Changes to a nanobody against a ferredoxin subunit

The target is the non-heme iron oxygenase ferredoxin subunit from a Gemmatimonadota bacterium, or possibly one domain of it.

Target sequence: MRLWRSSEVSRSRAAGSQSSRVRVASADEIPPDTLRAVATDVGPVVLVNLDGDIYALEDRCSHQDYPLSAGEVEDGEVECAFHGARFDVCTGRATQLPAVVPVRTFPVEVQGGEVFIRLD

Starting nanobody, numbered sequentially along the chain: QVQLVESGGGLVQAGGSLRLSCAASGFTGEILKMAWYRQAPGKEREWVAAINLILDKTRYADSVKGRFTISRDNAKNTVYLQMNSLKPEDTAVYYCNVLVLLPTGTVEDYWGQGTQVTVSA

Predicted starting complex, target first:
Amino acid sequence: MRLWRSSEVSRSRAAGSQSSRVRVASADEIPPDTLRAVATDVGPVVLVNLDGDIYALEDRCSHQDYPLSAGEVEDGEVECAFHGARFDVCTGRATQLPAVVPVRTFPVEVQGGEVFIRLD
Amino acid sequence: QVQLVESGGGLVQAGGSLRLSCAASGFTGEILKMAWYRQAPGKEREWVAAINLILDKTRYADSVKGRFTISRDNAKNTVYLQMNSLKPEDTAVYYCNVLVLLPTGTVEDYWGQGTQVTVSA
């Protein structure tokens, strides 16, 4: 995985806004209905482009520790490659056995063609 | 050292065909996906086709559906892009991208150097 270097992380000038928002990719790097793994300080995250909207989930299937980024997006769900578990892209909820525990999601902001996520 | 070697590019007339190859070597871990991207002069790199080696699923950009086929060699870490009915708009440098699950449990991607495809009218 390429590590993304944050060189011009948006500096907050707003009082009390201590965002852990990090830039993780350009939106152009994530084609529709695809997944892209990115490394973050809190662990691996997968970015998912669903019909032009970018979502972020922890890149680990809750059933097993395999990366969700190894899977595919279909019908608004991520299919885990190894055991057929599925998760709703928008919410992280487990939607197909053997998964029963949701995966963590992260808030996403796309600004100026750049993808930011909040890690806290 | 991970190496990706693209080959098969060249000059071809419109309507013709080329077959690109991407051979991956020198990695530890498991290859999860392989993909082709392309970049035409003055344009941004765009995704073309991908194969998920675990699920055995293929995907294509709309601009190439029906003309391009991605496939793999069952015995090797090699994928192919069969490009038929080529158009001048397909002129670009074609890049191989490989997604690997490392023994550490992290996922990393690697890029090849690219191979030039030129389609003349």

All structures here are computed, and the effect of each change is inferred from the predicted interface rather than measured.

The first mutant changes D to N at position 109, in CDR3, and is predicted to be neutral. D109 only grazes the target's R36, and N109 is similarly peripheral, brushing R36 and A37. Elsewhere, the binder's R59 stops resting against the target's D33. The charge at position 109 appears to contribute little. The starting sequence remains the template, meaning the best design so far, on which each mutant is built and against which it is judged.

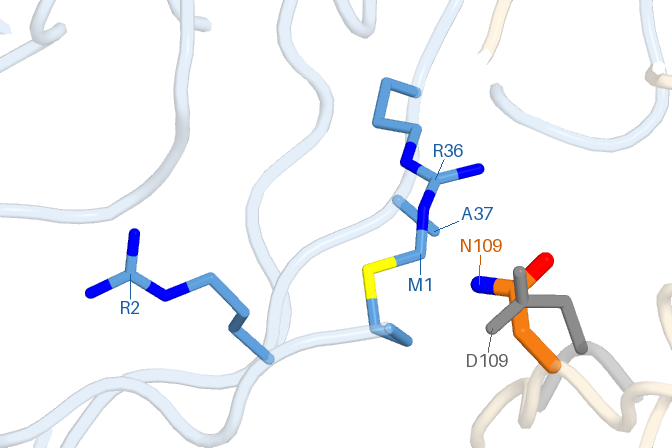
D to N at position 109 near target M1, R2, R36 and A37, with the old side chain in gray, the new one in orange and the target's residues in blue. Throughout, dashed lines are the polar contacts of just the one model drawn; the text follows the consensus of the predictions, so the two can differ.

With G to M at position 105, also in CDR3, predicted affinity rises. Glycine has no side chain and makes no lasting contact with the target, whereas methionine reaches the target's Y66. A flexible, nonpolar side chain is well suited to lying against an aromatic ring, and this added contact is the likely source of the gain. The binder's N52 loses its hydrogen bond to the backbone of target G71, but the balance is still favorable. M105 enters the template.

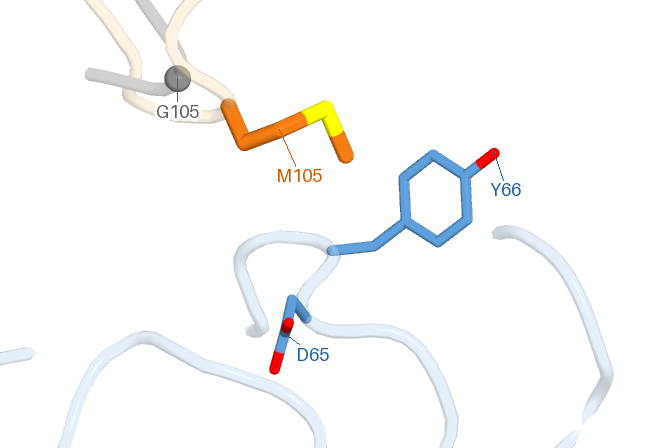
G to M at position 105, with target D65 and Y66.

Changing R to I at position 59, in CDR2, is predicted to be deleterious. In the template, R59 lies against the target's D33, donates hydrogen bonds to the backbone of D33 and V73, and forms a salt bridge with E72. Isoleucine is shorter and uncharged, has no side-chain donors, and only skims D33 and T34. This acidic stretch of the target seems to call for the reach and polarity of arginine, and R59 is kept.

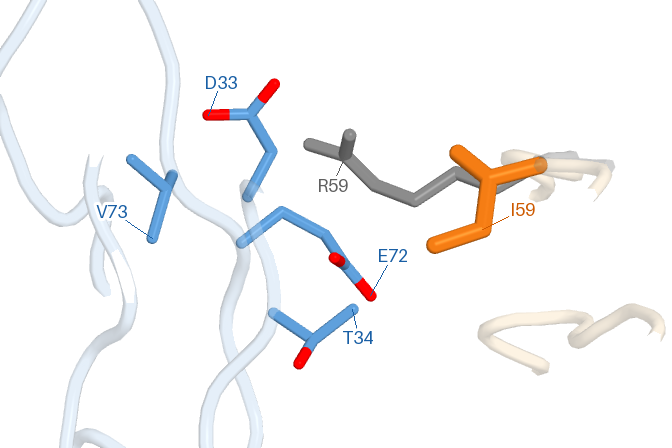
R to I at position 59, with target D33, T34, E72 and V73.

The next mutant combines L to I at position 32, in CDR1, with L to F at position 55, in CDR2. The modelled interface deteriorates severely, and the nanobody can no longer be placed reliably on the target. In the template, L32 sits against the target's A70, and L55 fits against G71, E72 and A81. Isoleucine moves a branch closer to the backbone, while phenylalanine adds a bulky, rigid ring. Either could disturb a close fit, and this mutant cannot separate them. Neither change is carried forward.

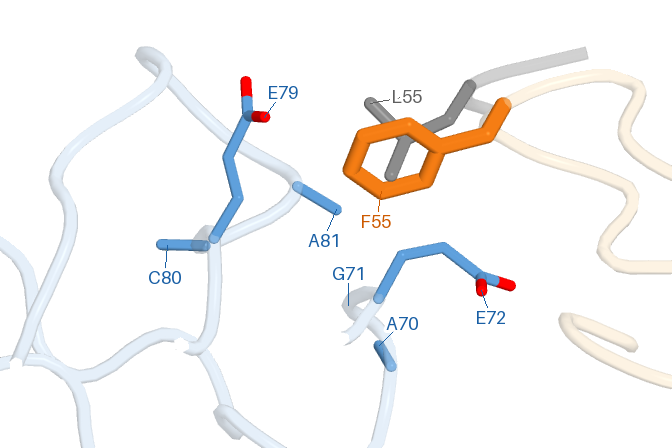
L to F at position 55, with target A70, G71, E72, E79, C80 and A81.

K to R at position 33, in CDR1, together with L to N at position 101, in CDR3, is predicted to be highly damaging. No dependable binding mode emerges, so only the old contacts can be read. K33 donates hydrogen bonds to the backbone of the target's S69 and G71, leans on A70 and pairs with the charge of E72. L101 makes a nonpolar contact with the target's P67. Arginine preserves the charge at one site, while asparagine makes the other polar, but the pair alone does not show which is responsible. The template is unchanged.

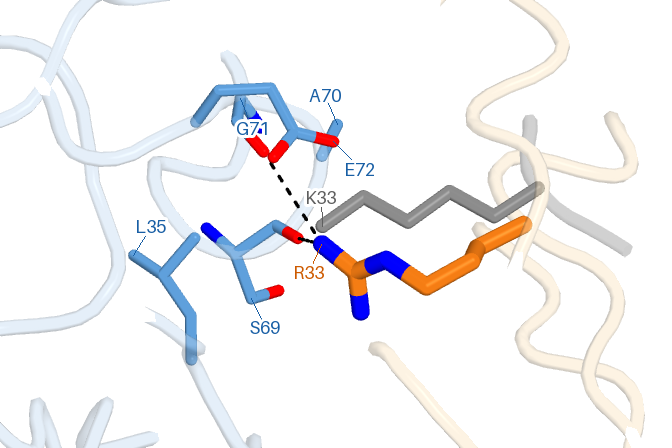
K to R at position 33, with target L35, S69, A70, G71 and E72.

On its own, K to R at position 33 is predicted to be tolerated, with no clear gain or loss. R33 keeps the hydrogen bonds to the target's S69 and G71 backbone and the salt bridge with E72, giving up only the contact with A70. Either long, basic side chain can evidently serve here. This points to asparagine at 101 as the likely problem in the previous mutant, perhaps because an amide is a poor partner for a proline ring. The template retains K33.

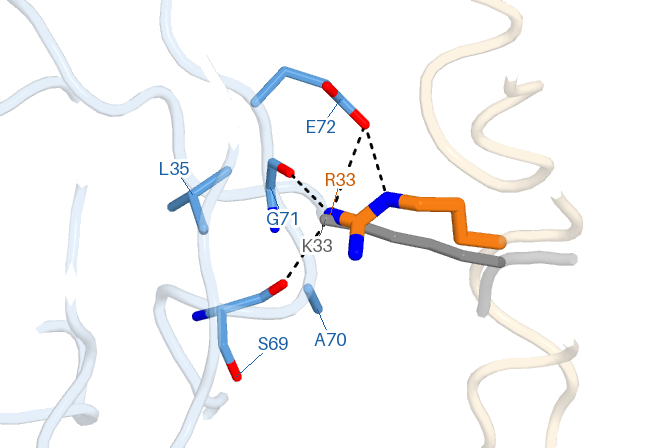
K to R at position 33, shown among target L35, S69, A70, G71 and E72.

Pairing L to I at position 32 with I to V at position 54, in CDR2, leaves predicted affinity about where it was. I32 meets the target's A70 as leucine does. I54 contacts the target's A81, and V54 contacts both A81 and F82; the binder's L101 also comes up against F82. Both sites stay aliphatic, which may be why the exchange matters so little. Since I32 is accommodated here, F55 becomes the likelier cause of the earlier collapse, although it is not tested alone. Neither change is adopted.

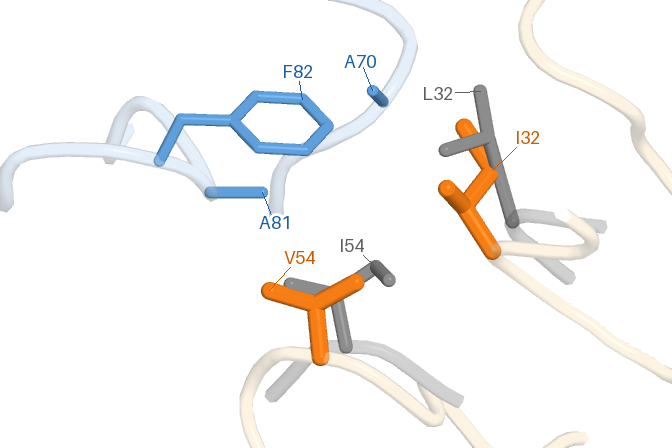
I to V at position 54 and L to I at position 32, with target A70, A81 and F82.

The modelled interface improves with L to V at position 32. Valine keeps the contact with the target's A70, and the binder's L101 gains one with the target's F82. A smaller nonpolar side chain may let the loops settle more comfortably against the target. However, the same L101 contact appears in the preceding mutant without benefit, so the contacts do not fully explain the gain. V32 joins M105 in the template.

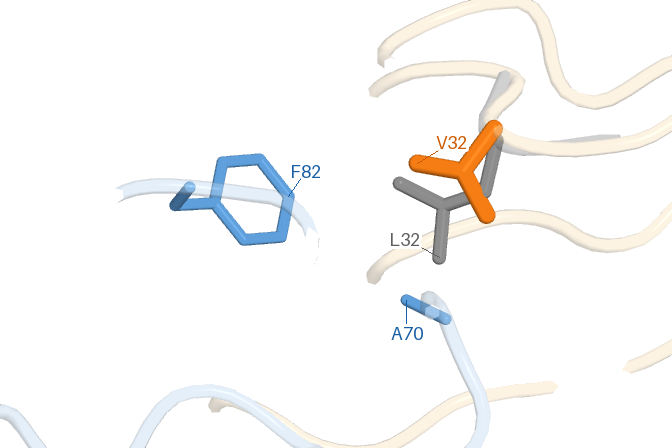
L to V at position 32, with target A70 and F82.

For V to T at position 107, in CDR3, the prediction is neutral. V107 rests on the target's P67. Threonine, which has nearly the same shape, holds that contact, adds one with A70 and forms a hydrogen bond with S69. The new bond may do no more than repay the cost of removing water from the hydroxyl group. V107 stays.

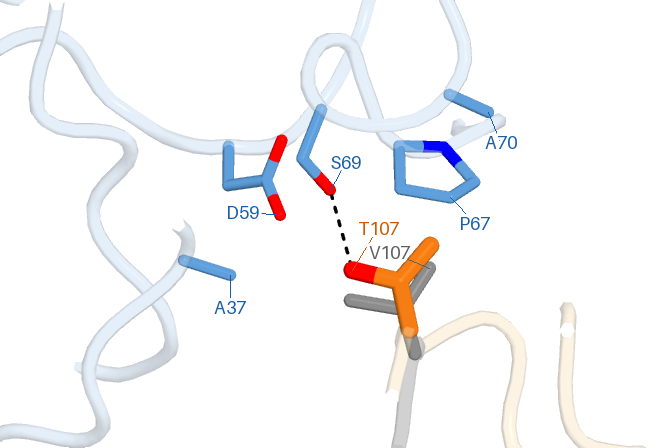
V to T at position 107, with target A37, D59, P67, S69 and A70.

A mutant with K to R at position 33 and V to T at position 100, in CDR3, is predicted to be beneficial. As before, R33 bonds to the target's S69 and G71 backbone and pairs with E72, without lysine's contact with A70. Neither valine nor threonine at 100 has a persistent target contact. In the framework, the binder's Y37 now meets the target's P31 and W47 meets T34, while the binder's E44 is no longer close to the like charge of target D28.

These differences suggest a small adjustment in how the nanobody sits. R33 alone is neutral on an earlier template, so T100 may be acting indirectly, but the gain can be assigned only to the pair. Both changes go into the template.

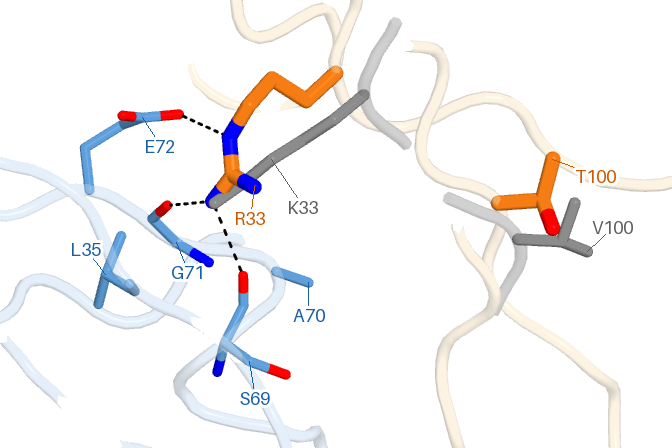
K to R at position 33 and V to T at position 100, with target L35, S69, A70, G71 and E72.

On this template, D to N at position 109 is again predicted to be neutral. D109 now forms a salt bridge with the target's R36, which asparagine reduces to a glancing contact. That the loss costs so little suggests an exposed charge pair, for which water competes well. D109 is left in place.

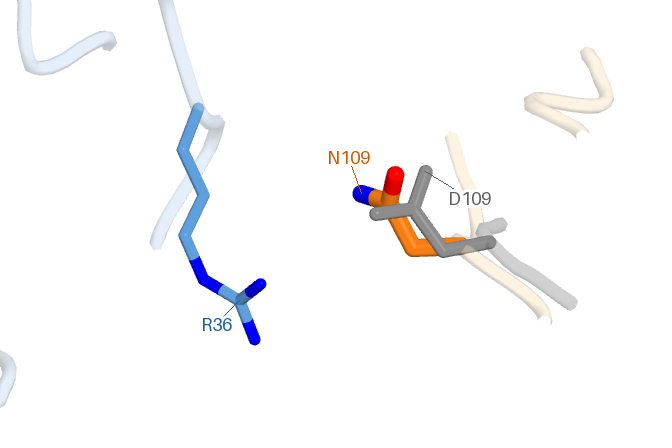
D to N at position 109, with target R36.

Predicted affinity falls with N to R at position 52, in CDR2. N52 lies against the target's E72 and forms hydrogen bonds with it and with the backbone of A70. Arginine still touches E72 and gains salt bridges with E74 and E79, but the hydrogen bonds disappear and the nanobody shifts on the target. The binder's R59, L99 and V107 pick up contacts with target E74, A70 and S69, respectively. Meanwhile, binder I54 leaves target A81, and L55 leaves G71 and E72. The longer side chain appears to displace a good fit, which the added charge pairs do not make up for. N52 is retained.

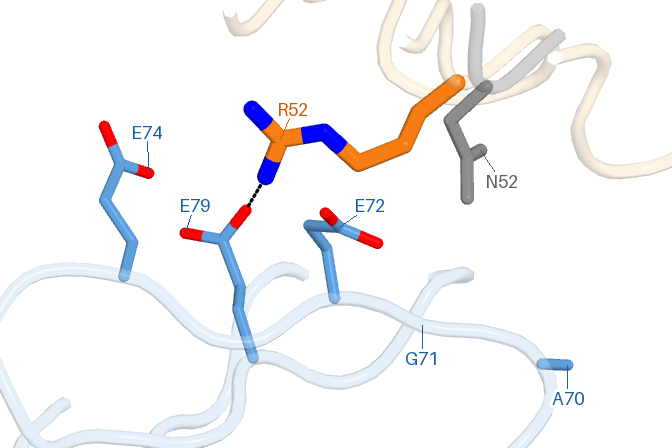
N to R at position 52, with target A70, G71, E72, E74 and E79.

R to L at position 33 is predicted to be strongly deleterious, leaving no credible model of the complex. Leucine can neither donate arginine's hydrogen bonds to the target's S69 and G71 backbone nor balance the charge of E72. Those polar groups would probably face a nonpolar side chain with their bonding needs unmet. The template keeps R33.

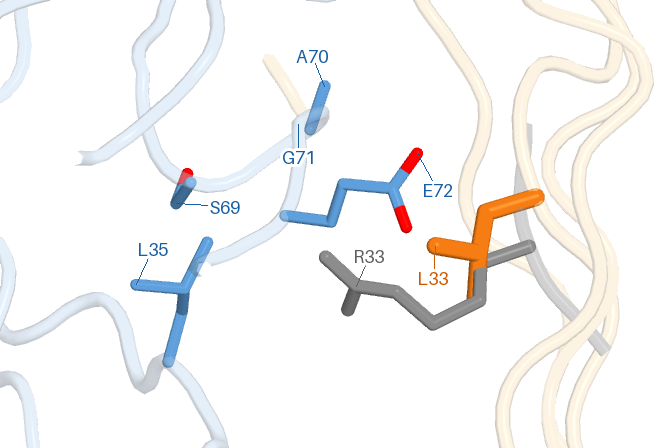
R to L at position 33, with target L35, S69, A70, G71 and E72.

When V is changed to D at position 32, predicted affinity drops sharply and the nanobody's placement becomes uncertain. V32 rests against the methyl group of the target's A70, as leucine and isoleucine also can. Aspartate would bring a strongly hydrated charge to this nonpolar contact, on a target face that is already acidic, which plausibly accounts for the loss. V32 remains.

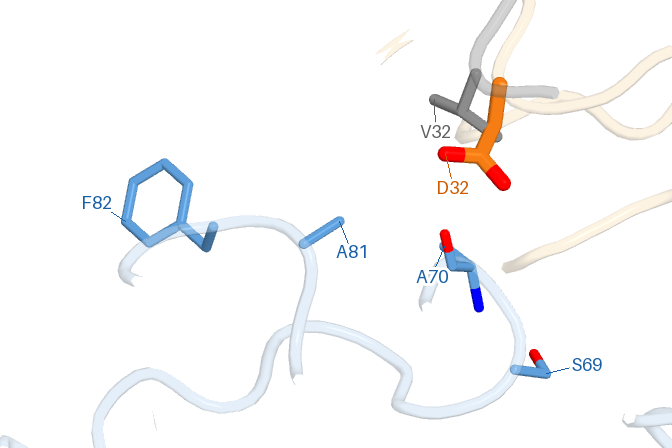
V to D at position 32, with target S69, A70, A81 and F82.

With R to F at position 33, the modelled interface deteriorates drastically and no trustworthy arrangement is found. The ring supplies bulk, but has no donors for the target's S69 and G71 backbone and no charge for E72. Taken with the results for leucine and lysine, this suggests that the site depends on a positive, hydrogen-bonding tip more than on filling space. The change is dropped.

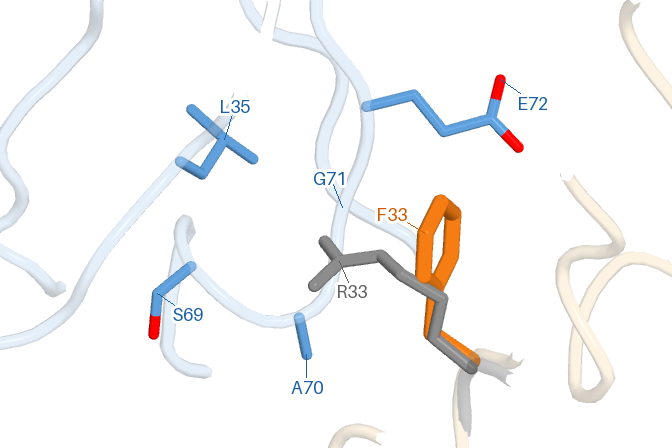
R to F at position 33, with target L35, S69, A70, G71 and E72.

Combining R to E at position 33 with L to F at position 99, in CDR3, is predicted to be severely damaging, with no well-defined complex. Glutamate removes arginine's donors for the target backbone and would put a negative charge beside the target's E72. L99 makes only marginal contact with target S69 and A70, and a ring there might crowd them. The other substitutions at 33 make charge reversal a sufficient explanation, but the effect of F99 is unresolved. Neither change is kept.

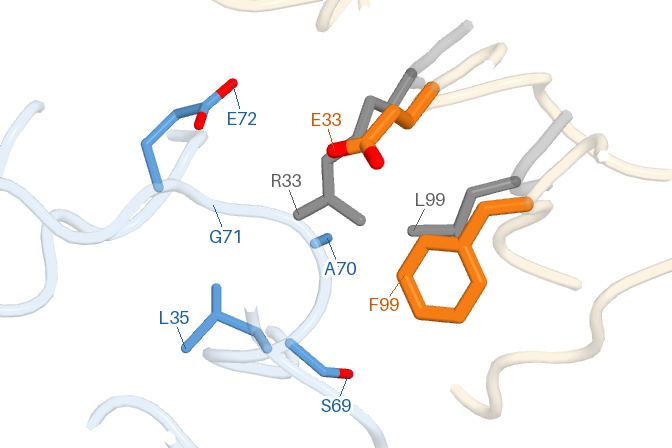
R to E at position 33 and L to F at position 99, with target L35, S69, A70, G71 and E72.

The best design overall carries L to V at position 32, K to R at position 33, V to T at position 100 and G to M at position 105. Its interface is modelled with confidence, and its predicted affinity is far above that of the starting nanobody.

Final sequence: QVQLVESGGGLVQAGGSLRLSCAASGFTGEIVRMAWYRQAPGKEREWVAAINLILDKTRYADSVKGRFTISRDNAKNTVYLQMNSLKPEDTAVYYCNVLTLLPTMTVEDYWGQGTQVTVSA

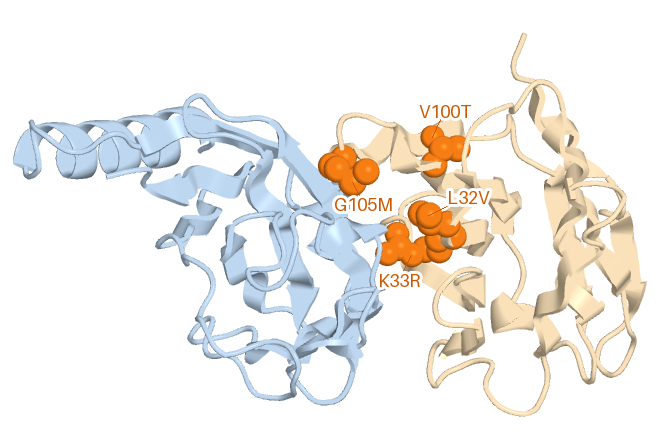
The whole final complex, with the target in pale blue, the binder in pale orange and the side chains that differ from the start as orange spheres.

The predictions favor a binder that grips the target's S69 to V73 stretch with well-placed polar groups. Binder position 33 needs arginine or lysine to reach the S69 and G71 backbone and the charge of E72. The compact N52 and the long, basic R59 also converge on E72 while bonding to nearby backbone. The binder's K57 pairs with target E74 and E79, though it lies near the like charge of R86 and is untested.

Around this polar center, the models favor nonpolar side chains of moderate size: valine at 32 against target A70, isoleucine or valine at 54 against A81 and F82, leucine at 55 over G71, E72 and A81, leucine at 101 against P67 and F82, and methionine at 105 against Y66. T100 is favored in combination with R33. Position 107 accepts valine or threonine, and 109 accepts aspartate or asparagine. The predictions argue against a nonpolar or acidic residue at 33, aspartate at 32, arginine at 52 and isoleucine at 59, and, on the less direct evidence of paired changes, against a bulky ring at 55 or a polar amide at 101.